# Mutating an antibody Fv against a DUF3969 family protein

Target, a DUF3969 family protein from Rodentolepis nana: MEKTIITEDNGVVLLKDEHLIHFSLFQFYPNITEDPFVMDTVSKASMLALCEWIDYRDINRMINRVGEFEKDFLDAHRSEFADLMDAAETLGFQAFLDVYNSLL

Starting antibody Fv: VH: QVQLVQSGAELKKPGASVKLSCKASGYTFTNLPLSWVKQATGQGLEWIGEILHFNSQTYYNEKFKGRATLTADKSTSTAYMELRSLRSEDSAVYFCARIDLVRENVIWGTGTTVTVSS VL: DIQMTQSPSSLSASVGDRVTITCKASDHIGIYLAWYQQKPGQAPRLLISGASNLVTGVPSRFSGSGTGKDYTLTISSLQPEDFATYYCQQYYEFPKTFGGGTKVEIK

Structure prediction before any mutation:
Amino acid sequence: MEKTIITEDNGVVLLKDEHLIHFSLFQFYPNITEDPFVMDTVSKASMLALCEWIDYRDINRMINRVGEFEKDFLDAHRSEFADLMDAAETLGFQAFLDVYNSLL
Amino acid sequence: QVQLVQSGAELKKPGASVKLSCKASGYTFTNLPLSWVKQATGQGLEWIGEILHFNSQTYYNEKFKGRATLTADKSTSTAYMELRSLRSEDSAVYFCARIDLVRENVIWGTGTTVTVSS
Amino acid sequence: DIQMTQSPSSLSASVGDRVTITCKASDHIGIYLAWYQQKPGQAPRLLISGASNLVTGVPSRFSGSGTGKDYTLTISSLQPEDFATYYCQQYYEFPKTFGGGTKVEIK
């Protein structure tokens, strides 16, 4: 399953099943809009960063470096991290919020 | 604990309008969906509509055909439902409800009783 | 609009009984079904989302099952605090619609 997102900055992001399963928003609103799905409150950059977090966390878990990755990600995105936390809340991304609420 | 506090009971005549309020305590009001639900005395639940903050859209049940207007004021953490052209069938308790996407739960307001009588 | 038909409309049961309530959708709604409990003079309380996902803090005697069009709420051993009215709701599409309710009364 794939879902096309139009972001607040008119960007286009394609979300795949491996991303969608992390966002409870799509579990509570599976069929709000036809294709594409419009999100006026989340930027393209934020969406892509959250998708990259999902992708790279799984890789780093496999090599037992998840904790280092989580801190490196925070450092790499520090200037826009408030925007990422807001995006995670909008999407219902519990795993991300659990990590960074405990680190911040 | 998060609470949704709703405005007090309303007594109205047919043809009037009513504007109900739903105030969130705490800091999670913004970027969360909010819905309104009607329950007439001794009856079931009926969805009126929903504000979706993430796409700047408001969705309505066609049954309320342009009589209901949902709005929100982020500065006061308060949502409103205005129901126009009141009829006796509009006598009911009106609830607001908020979806907590992270906890996967729904938080309901205390309800507001509206009585429409001639 | 998707209509939700809930049965029975009422039932009488004793403490300790197994209670089963059913809900049927007029069209396929997948897993996008919720169960609510409502006691007199109170707002509804979400028990189950996604047809079978028990909300945190809800007792484990509540369970939900079903997919497609046919859904069941089960209370494995009825307790005094479970005497209430229960509603299903589909949230697959707008308008969201509720079942007519099932009143569970003490026998």

The site centered on target Phe28 and Tyr29, where a helix gave way to a loop. Nearby target residues Leu25, Ile32 and Phe37 added nonpolar surface, while Glu34, Asp40, Asp86 and Glu89 supplied negative charge. The antibody's heavy-chain CDR loops made most of the starting contacts.

All structures were generated by a model, and their binding outcomes were computed rather than measured. Each step was compared with the reference, the best design up to that point. Numbering is sequential along each chain.

## Step 1: Heavy-chain Leu52 to Val

Mutating heavy-chain Leu52 to Val left predicted binding essentially unchanged. Both side chains rested against target Tyr29 and Ile32, suggesting that a smaller aliphatic group sufficed at this CDR-H2 position. The reference kept Leu.

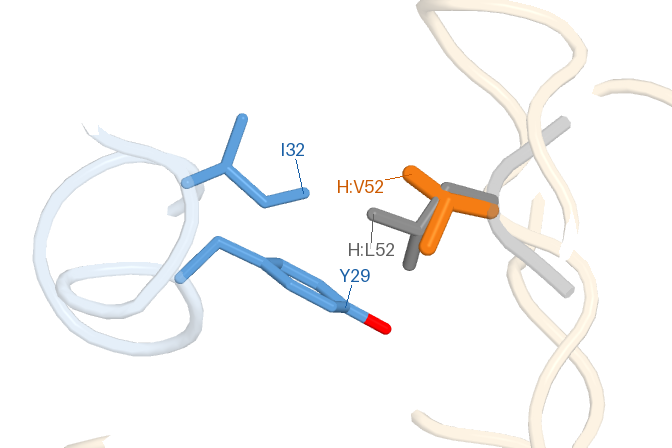
Heavy-chain Leu52 (gray) to Val (orange), with target Tyr29 and Ile32 in blue. Throughout, dashed lines are the polar contacts of just the one model drawn; the discussion ignores those that don't recur across predictions.

## Step 2: Light-chain Tyr92 to Lys and Glu93 to Ser

Light-chain Tyr92 to Lys and Glu93 to Ser, in CDR-L3, were together predicted to be harmless. The original residues had only grazed the target loop around Asn31. Lys settled against that residue and Ser made no lasting contact. Neither was retained.

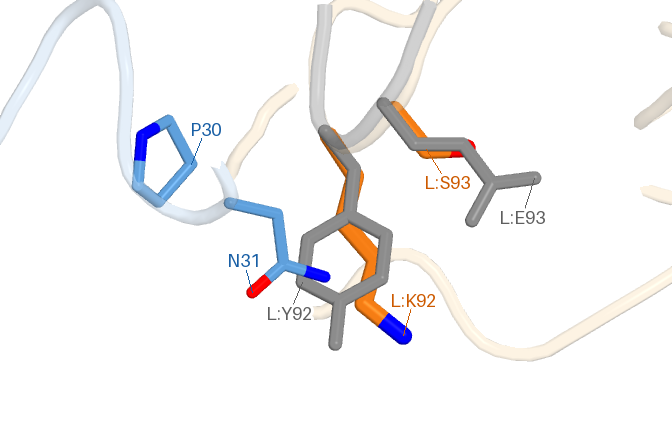
Light-chain Tyr92 to Lys and Glu93 to Ser, with target Pro30 and Asn31.

## Step 3: Heavy-chain Asn31 to His and Leu32 to Asn

Heavy-chain Asn31 to His and Leu32 to Asn were predicted to boost binding greatly, and both entered the reference. In CDR-H1, Asn31 had only brushed target Thr90, whereas His lay against target Glu89. Position 32 had no consistent partner before or after. Elsewhere, heavy-chain Tyr59 gained a hydrogen bond to target Glu34. Histidine can donate hydrogen bonds and plausibly suited the acidic surface, but the two mutations' contributions could not be separated.

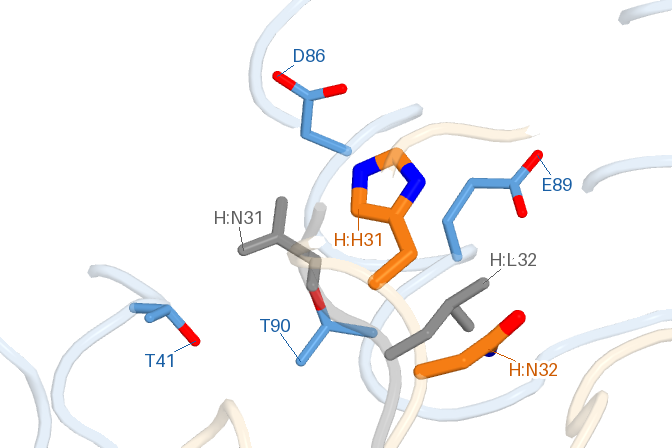
Heavy-chain Asn31 to His and Leu32 to Asn, with target Asp86, Glu89 and Thr90.

## Step 4: Heavy-chain Leu52 to Tyr

With heavy-chain Leu52 to Tyr, predicted binding was sharply reduced, so Leu stayed. The mutant could not be placed reliably on the target. Since Val had been tolerated, the space beside target Tyr29 and Ile32 may have been too tight for an aromatic ring.

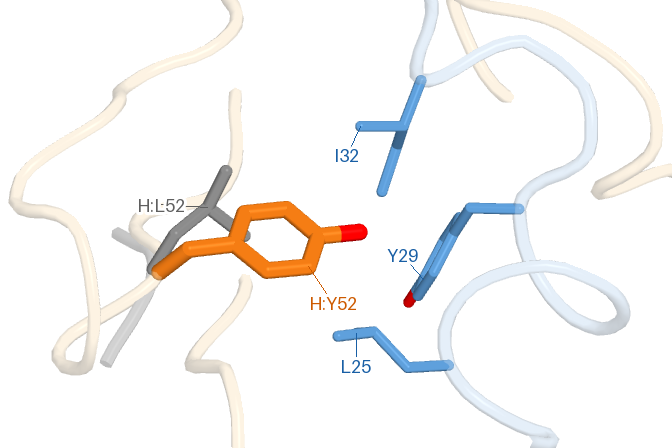
Heavy-chain Leu52 to Tyr, with target Leu25, Tyr29 and Ile32.

## Step 5: Light-chain Tyr91 to Glu

Light-chain Tyr91 to Glu was predicted to be harmful and was dropped. The CDR-L3 tyrosine had leaned on target Phe28, with a backbone hydrogen bond to target Asn31. Glu scarcely reached Phe28, and a carboxylate was probably a poor partner for that nonpolar ring. A new salt bridge from heavy-chain Arg103 to target Glu89 evidently did not compensate.

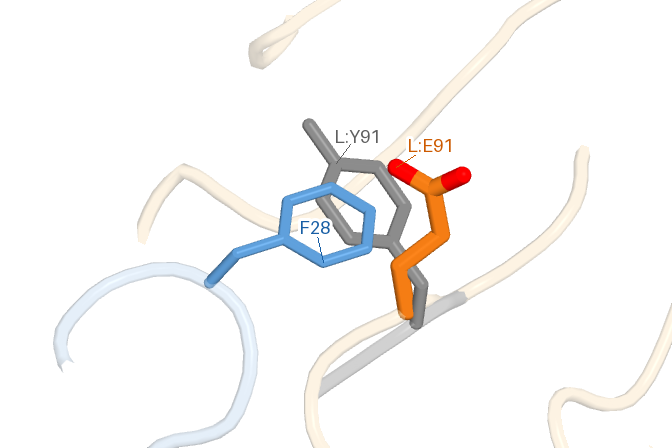
Light-chain Tyr91 to Glu near target Phe28, with the old binder superimposed on the new pose.

## Step 6: Heavy-chain His31 to Asp

Changing heavy-chain His31 to Asp was predicted to diminish binding. Where His had rested on target Glu89, Asp brought two negative charges together, making repulsion a likely cause. Heavy-chain Leu52 also lost touch with target Ile32. His was kept.

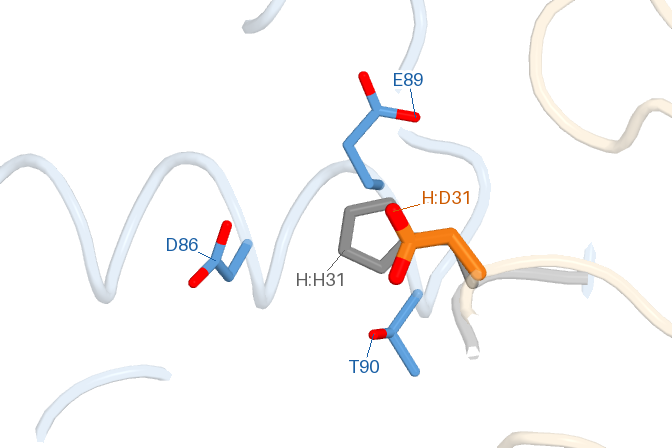
Heavy-chain His31 to Asp, with target Asp86, Glu89 and Thr90.

## Step 7: Heavy-chain Ser56 to Lys

Heavy-chain Ser56 to Lys improved predicted binding and joined the reference. This CDR-H2 serine had hydrogen-bonded to target Asp40 in the starting design but no longer held a stable contact. Lys approached Asp40 only loosely, so the benefit may have come from charge attraction, which does not require close packing.

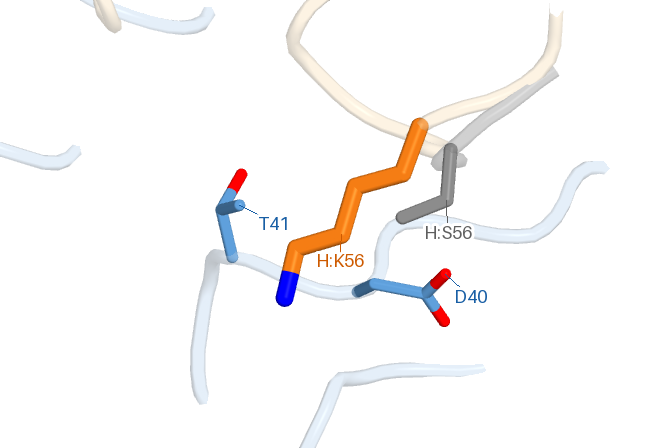
Heavy-chain Ser56 to Lys, with target Asp40 and Thr41.

## Step 8: Heavy-chain Pro33 to Trp and light-chain Tyr91 to Met

Combining heavy-chain Pro33 to Trp with light-chain Tyr91 to Met was predicted to be very harmful, and both were discarded. Pro33, in CDR-H1, had contacted target Tyr29, and Tyr91 had contacted target Phe28. No dependable pose emerged, so crowding by Trp and loss of the tyrosine ring remained only possible explanations.

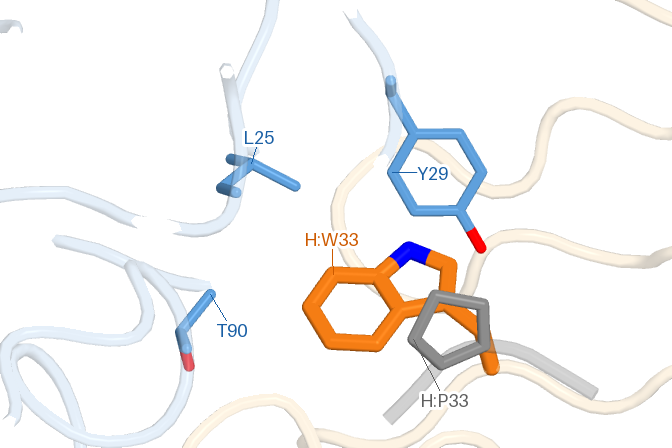
Heavy-chain Pro33 to Trp, with target Leu25, Tyr29 and Thr90.

## Step 9: Heavy-chain Asn55 to Met

After heavy-chain Asn55 to Met, predicted binding was about the same. Asn, in CDR-H2, had skimmed target Glu34, Val38 and Asp40, while Met reached the nonpolar Ile32 and Phe37. However, heavy-chain Phe54 lost target Phe37 and heavy-chain His53 lost target Thr90, so gains and losses may have cancelled. Asn remained.

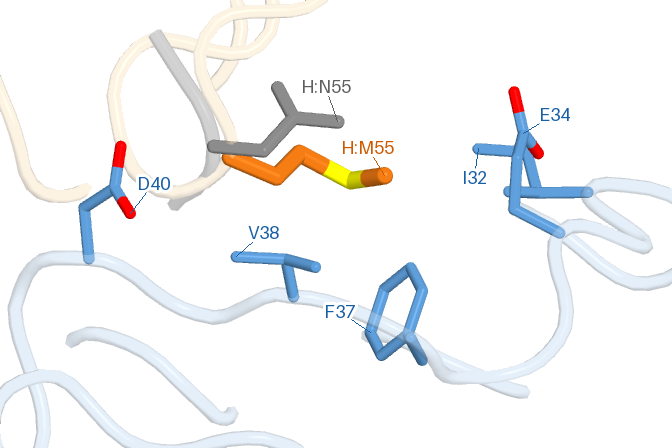
Heavy-chain Asn55 to Met, with target Ile32, Glu34, Phe37, Val38 and Asp40.

## Step 10: Light-chain Tyr92 to Phe

Light-chain Tyr92 to Phe was predicted to be harmless but offered no clear gain. Phe preserved the contact with target Asn31 and added a backbone hydrogen bond to it. The tyrosine hydroxyl thus seemed dispensable, and the reference stood.

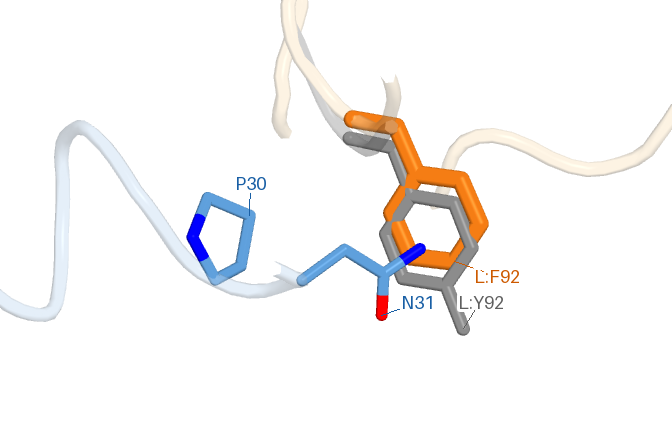
Light-chain Tyr92 to Phe, with target Pro30 and Asn31.

## Step 11: Heavy-chain Phe54 to Tyr and Gln57 to Arg

Together, heavy-chain Phe54 to Tyr and Gln57 to Arg reduced predicted binding, and neither was kept. In CDR-H2, Phe54 had nestled among target Leu25, Ile32, Phe37 and Met39, and Tyr held all but Ile32. Arg turned a glancing contact with target Glu34 into a salt bridge. A hydroxyl in nonpolar surroundings may have cost more than that bridge returned, though neither mutation was tried alone.

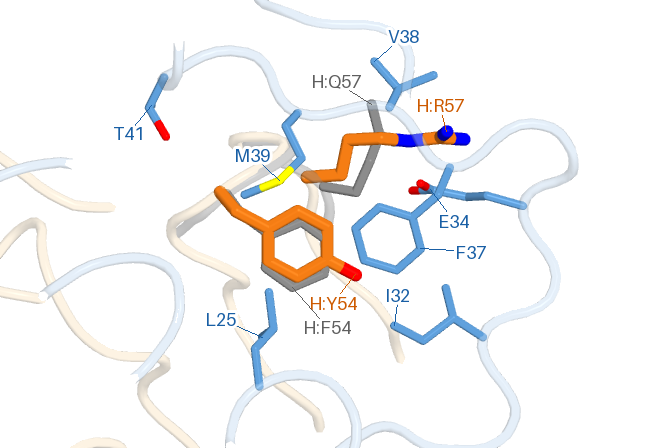
Heavy-chain Phe54 to Tyr and Gln57 to Arg, with target Leu25, Ile32, Glu34, Phe37 and Met39.

## Step 12: Heavy-chain Asn55 to Ser and light-chain Tyr32 to Met

Heavy-chain Asn55 to Ser with light-chain Tyr32 to Met was predicted to diminish binding severely, and the pair was rejected. Ser reached target Phe37, and Met, in CDR-L1, lay against target Pro30 as Tyr had. These local contacts did not explain the drop. Elsewhere, amid some gains, heavy-chain His53 and Glu104 parted from target Thr90 and Ser24, respectively.

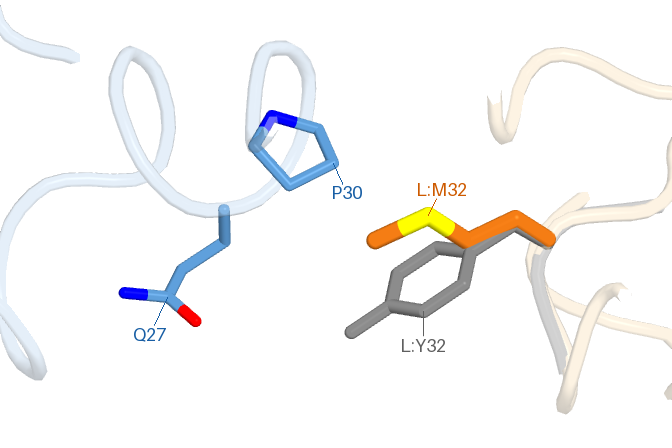
Light-chain Tyr32 to Met near target Gln27 and Pro30, with the old binder superimposed on the new pose.

## Step 13: Heavy-chain Glu50 to Leu

Heavy-chain Glu50 to Leu greatly reduced predicted binding. This CDR-H2 glutamate had both touched and hydrogen-bonded to target Tyr29. Leu found no regular partner, and heavy-chain Pro33 and Leu52 lost Tyr29 as well. Glu, which was retained, probably helped hold that ring among its neighbors.

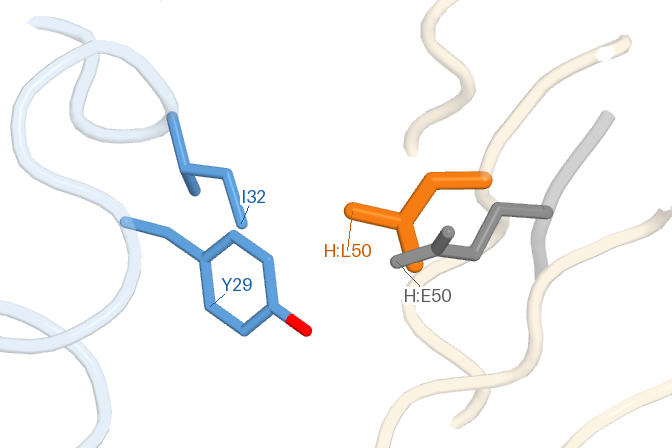
Heavy-chain Glu50 to Leu, with target Tyr29 and Ile32.

## Step 14: Heavy-chain Glu104 to Leu

In CDR-H3, heavy-chain Glu104 to Leu was predicted to be harmful and was not adopted. Glu had spanned target Ser24 and Phe28, whereas Leu met only Phe28. A longer side chain with a polar tip may have better matched this partly polar stretch of helix.

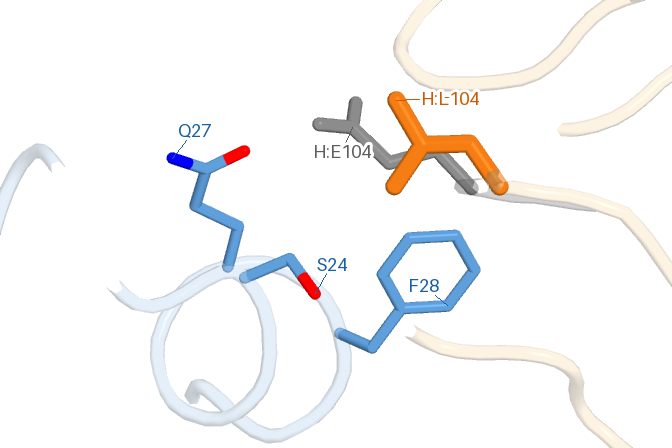
Heavy-chain Glu104 to Leu, with target Ser24, Gln27 and Phe28.

## Step 15: Heavy-chain Tyr59 to Arg and light-chain Tyr92 to Leu

Pairing heavy-chain Tyr59 to Arg with light-chain Tyr92 to Leu lowered predicted binding, so both tyrosines stayed. Tyr59, in CDR-H2, had hydrogen-bonded to target Glu34, but Arg failed to engage the target despite its complementary charge. Position 92 switched from target Asn31 to Pro30. Its earlier tolerance of substitution pointed toward Arg59 as the cause, without proving it.

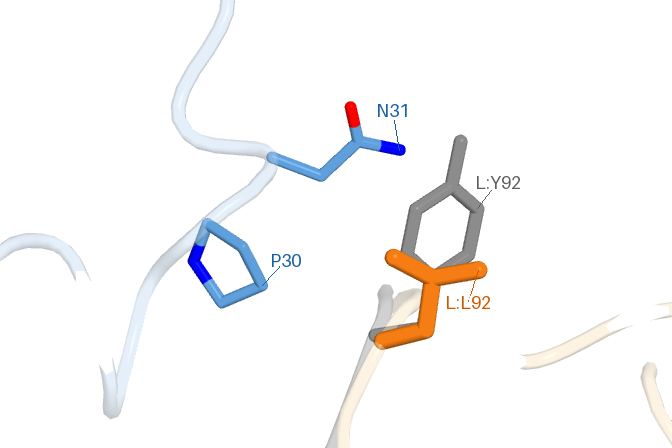
Light-chain Tyr92 to Leu, with target Pro30 and Asn31.

## Step 16: Heavy-chain His53 to Tyr

Heavy-chain His53 to Tyr was predicted to be helpful and became part of the reference. In CDR-H2, His had rested on target Thr90 and hydrogen-bonded to its backbone, while Tyr merely brushed target Thr41, so its own contacts did not explain the gain. The effect may have been indirect: heavy-chain Tyr59 and Val102 reached target Ile32 and Gly92, respectively, and light-chain Tyr91 regained its backbone hydrogen bond to target Asn31.

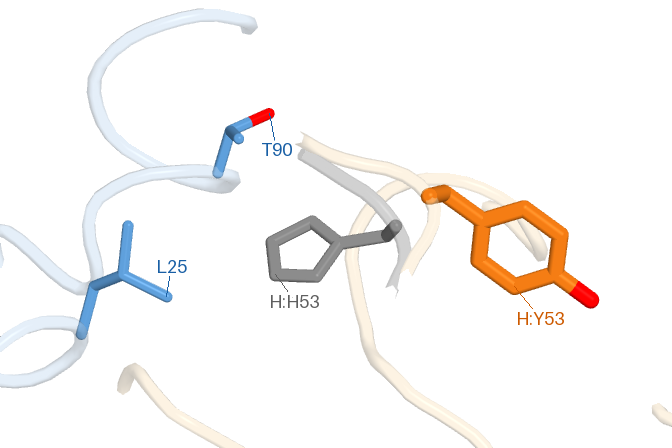
Heavy-chain His53 to Tyr, with target Leu25 and Thr90.

## Step 17: Heavy-chain Glu50 to Met and Lys56 to His

With heavy-chain Glu50 to Met and Lys56 to His, predicted binding fell steeply, and the reference was unchanged. Glu50 had hydrogen-bonded to target Tyr29, and Lys56 had by then settled against target Asp40. The mutant gave no trustworthy pose. The result echoed the earlier loss of Glu50, although weakening the positive charge at position 56 could also have contributed.

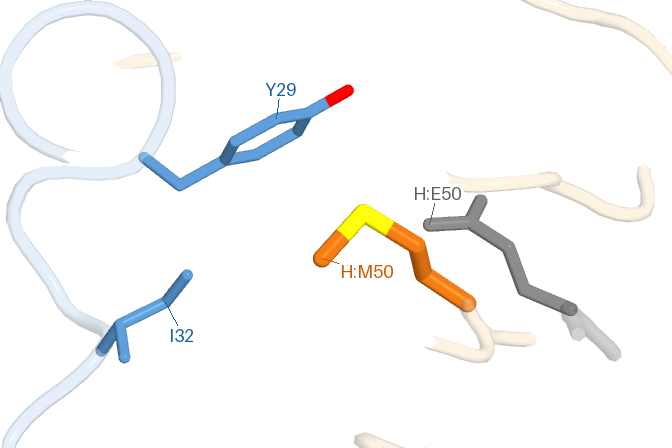
Heavy-chain Glu50 to Met, with target Tyr29 and Ile32.

## The resulting design

The best design overall: VH: QVQLVQSGAELKKPGASVKLSCKASGYTFTHNPLSWVKQATGQGLEWIGEILYFNKQTYYNEKFKGRATLTADKSTSTAYMELRSLRSEDSAVYFCARIDLVRENVIWGTGTTVTVSS VL: DIQMTQSPSSLSASVGDRVTITCKASDHIGIYLAWYQQKPGQAPRLLISGASNLVTGVPSRFSGSGTGKDYTLTISSLQPEDFATYYCQQYYEFPKTFGGGTKVEIK

It carried heavy-chain Asn31 to His, Leu32 to Asn, His53 to Tyr and Ser56 to Lys. Predicted binding was greatly improved over the start, and the interface was modelled with confidence.

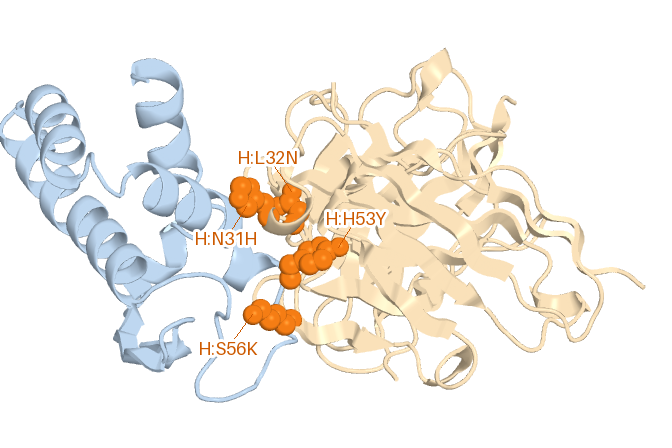
The whole final complex, with the target pale blue, the binder pale orange and the mutated side chains as orange spheres.

## What this target wants from a binder

The predictions favored preserving the core around target Phe28 and Tyr29. Heavy-chain Ile99, Leu101 and Glu104 and light-chain Tyr91 surrounded Phe28. Tyr29 took a hydrogen bond with heavy-chain Glu50 and lay against light-chain Phe94, heavy-chain Pro33 and a modest aliphatic side chain at heavy-chain 52. Heavy-chain Phe54 covered the neighboring nonpolar patch.

At the acidic rim, the predictions favored hydrogen-bond donors and positive charge in particular places: heavy-chain His31, which ultimately bonded to target Asp86 and touched Glu89, and heavy-chain Lys56 beside target Asp40. They also preferred Tyr to His at heavy-chain 53.

They disfavored acidic residues at heavy-chain 31 and light-chain 91, a bulky ring at heavy-chain 52, and nonpolar replacements for heavy-chain Glu50 or Glu104. Added positive charge was no general remedy, since both pairs that introduced Arg reduced predicted binding.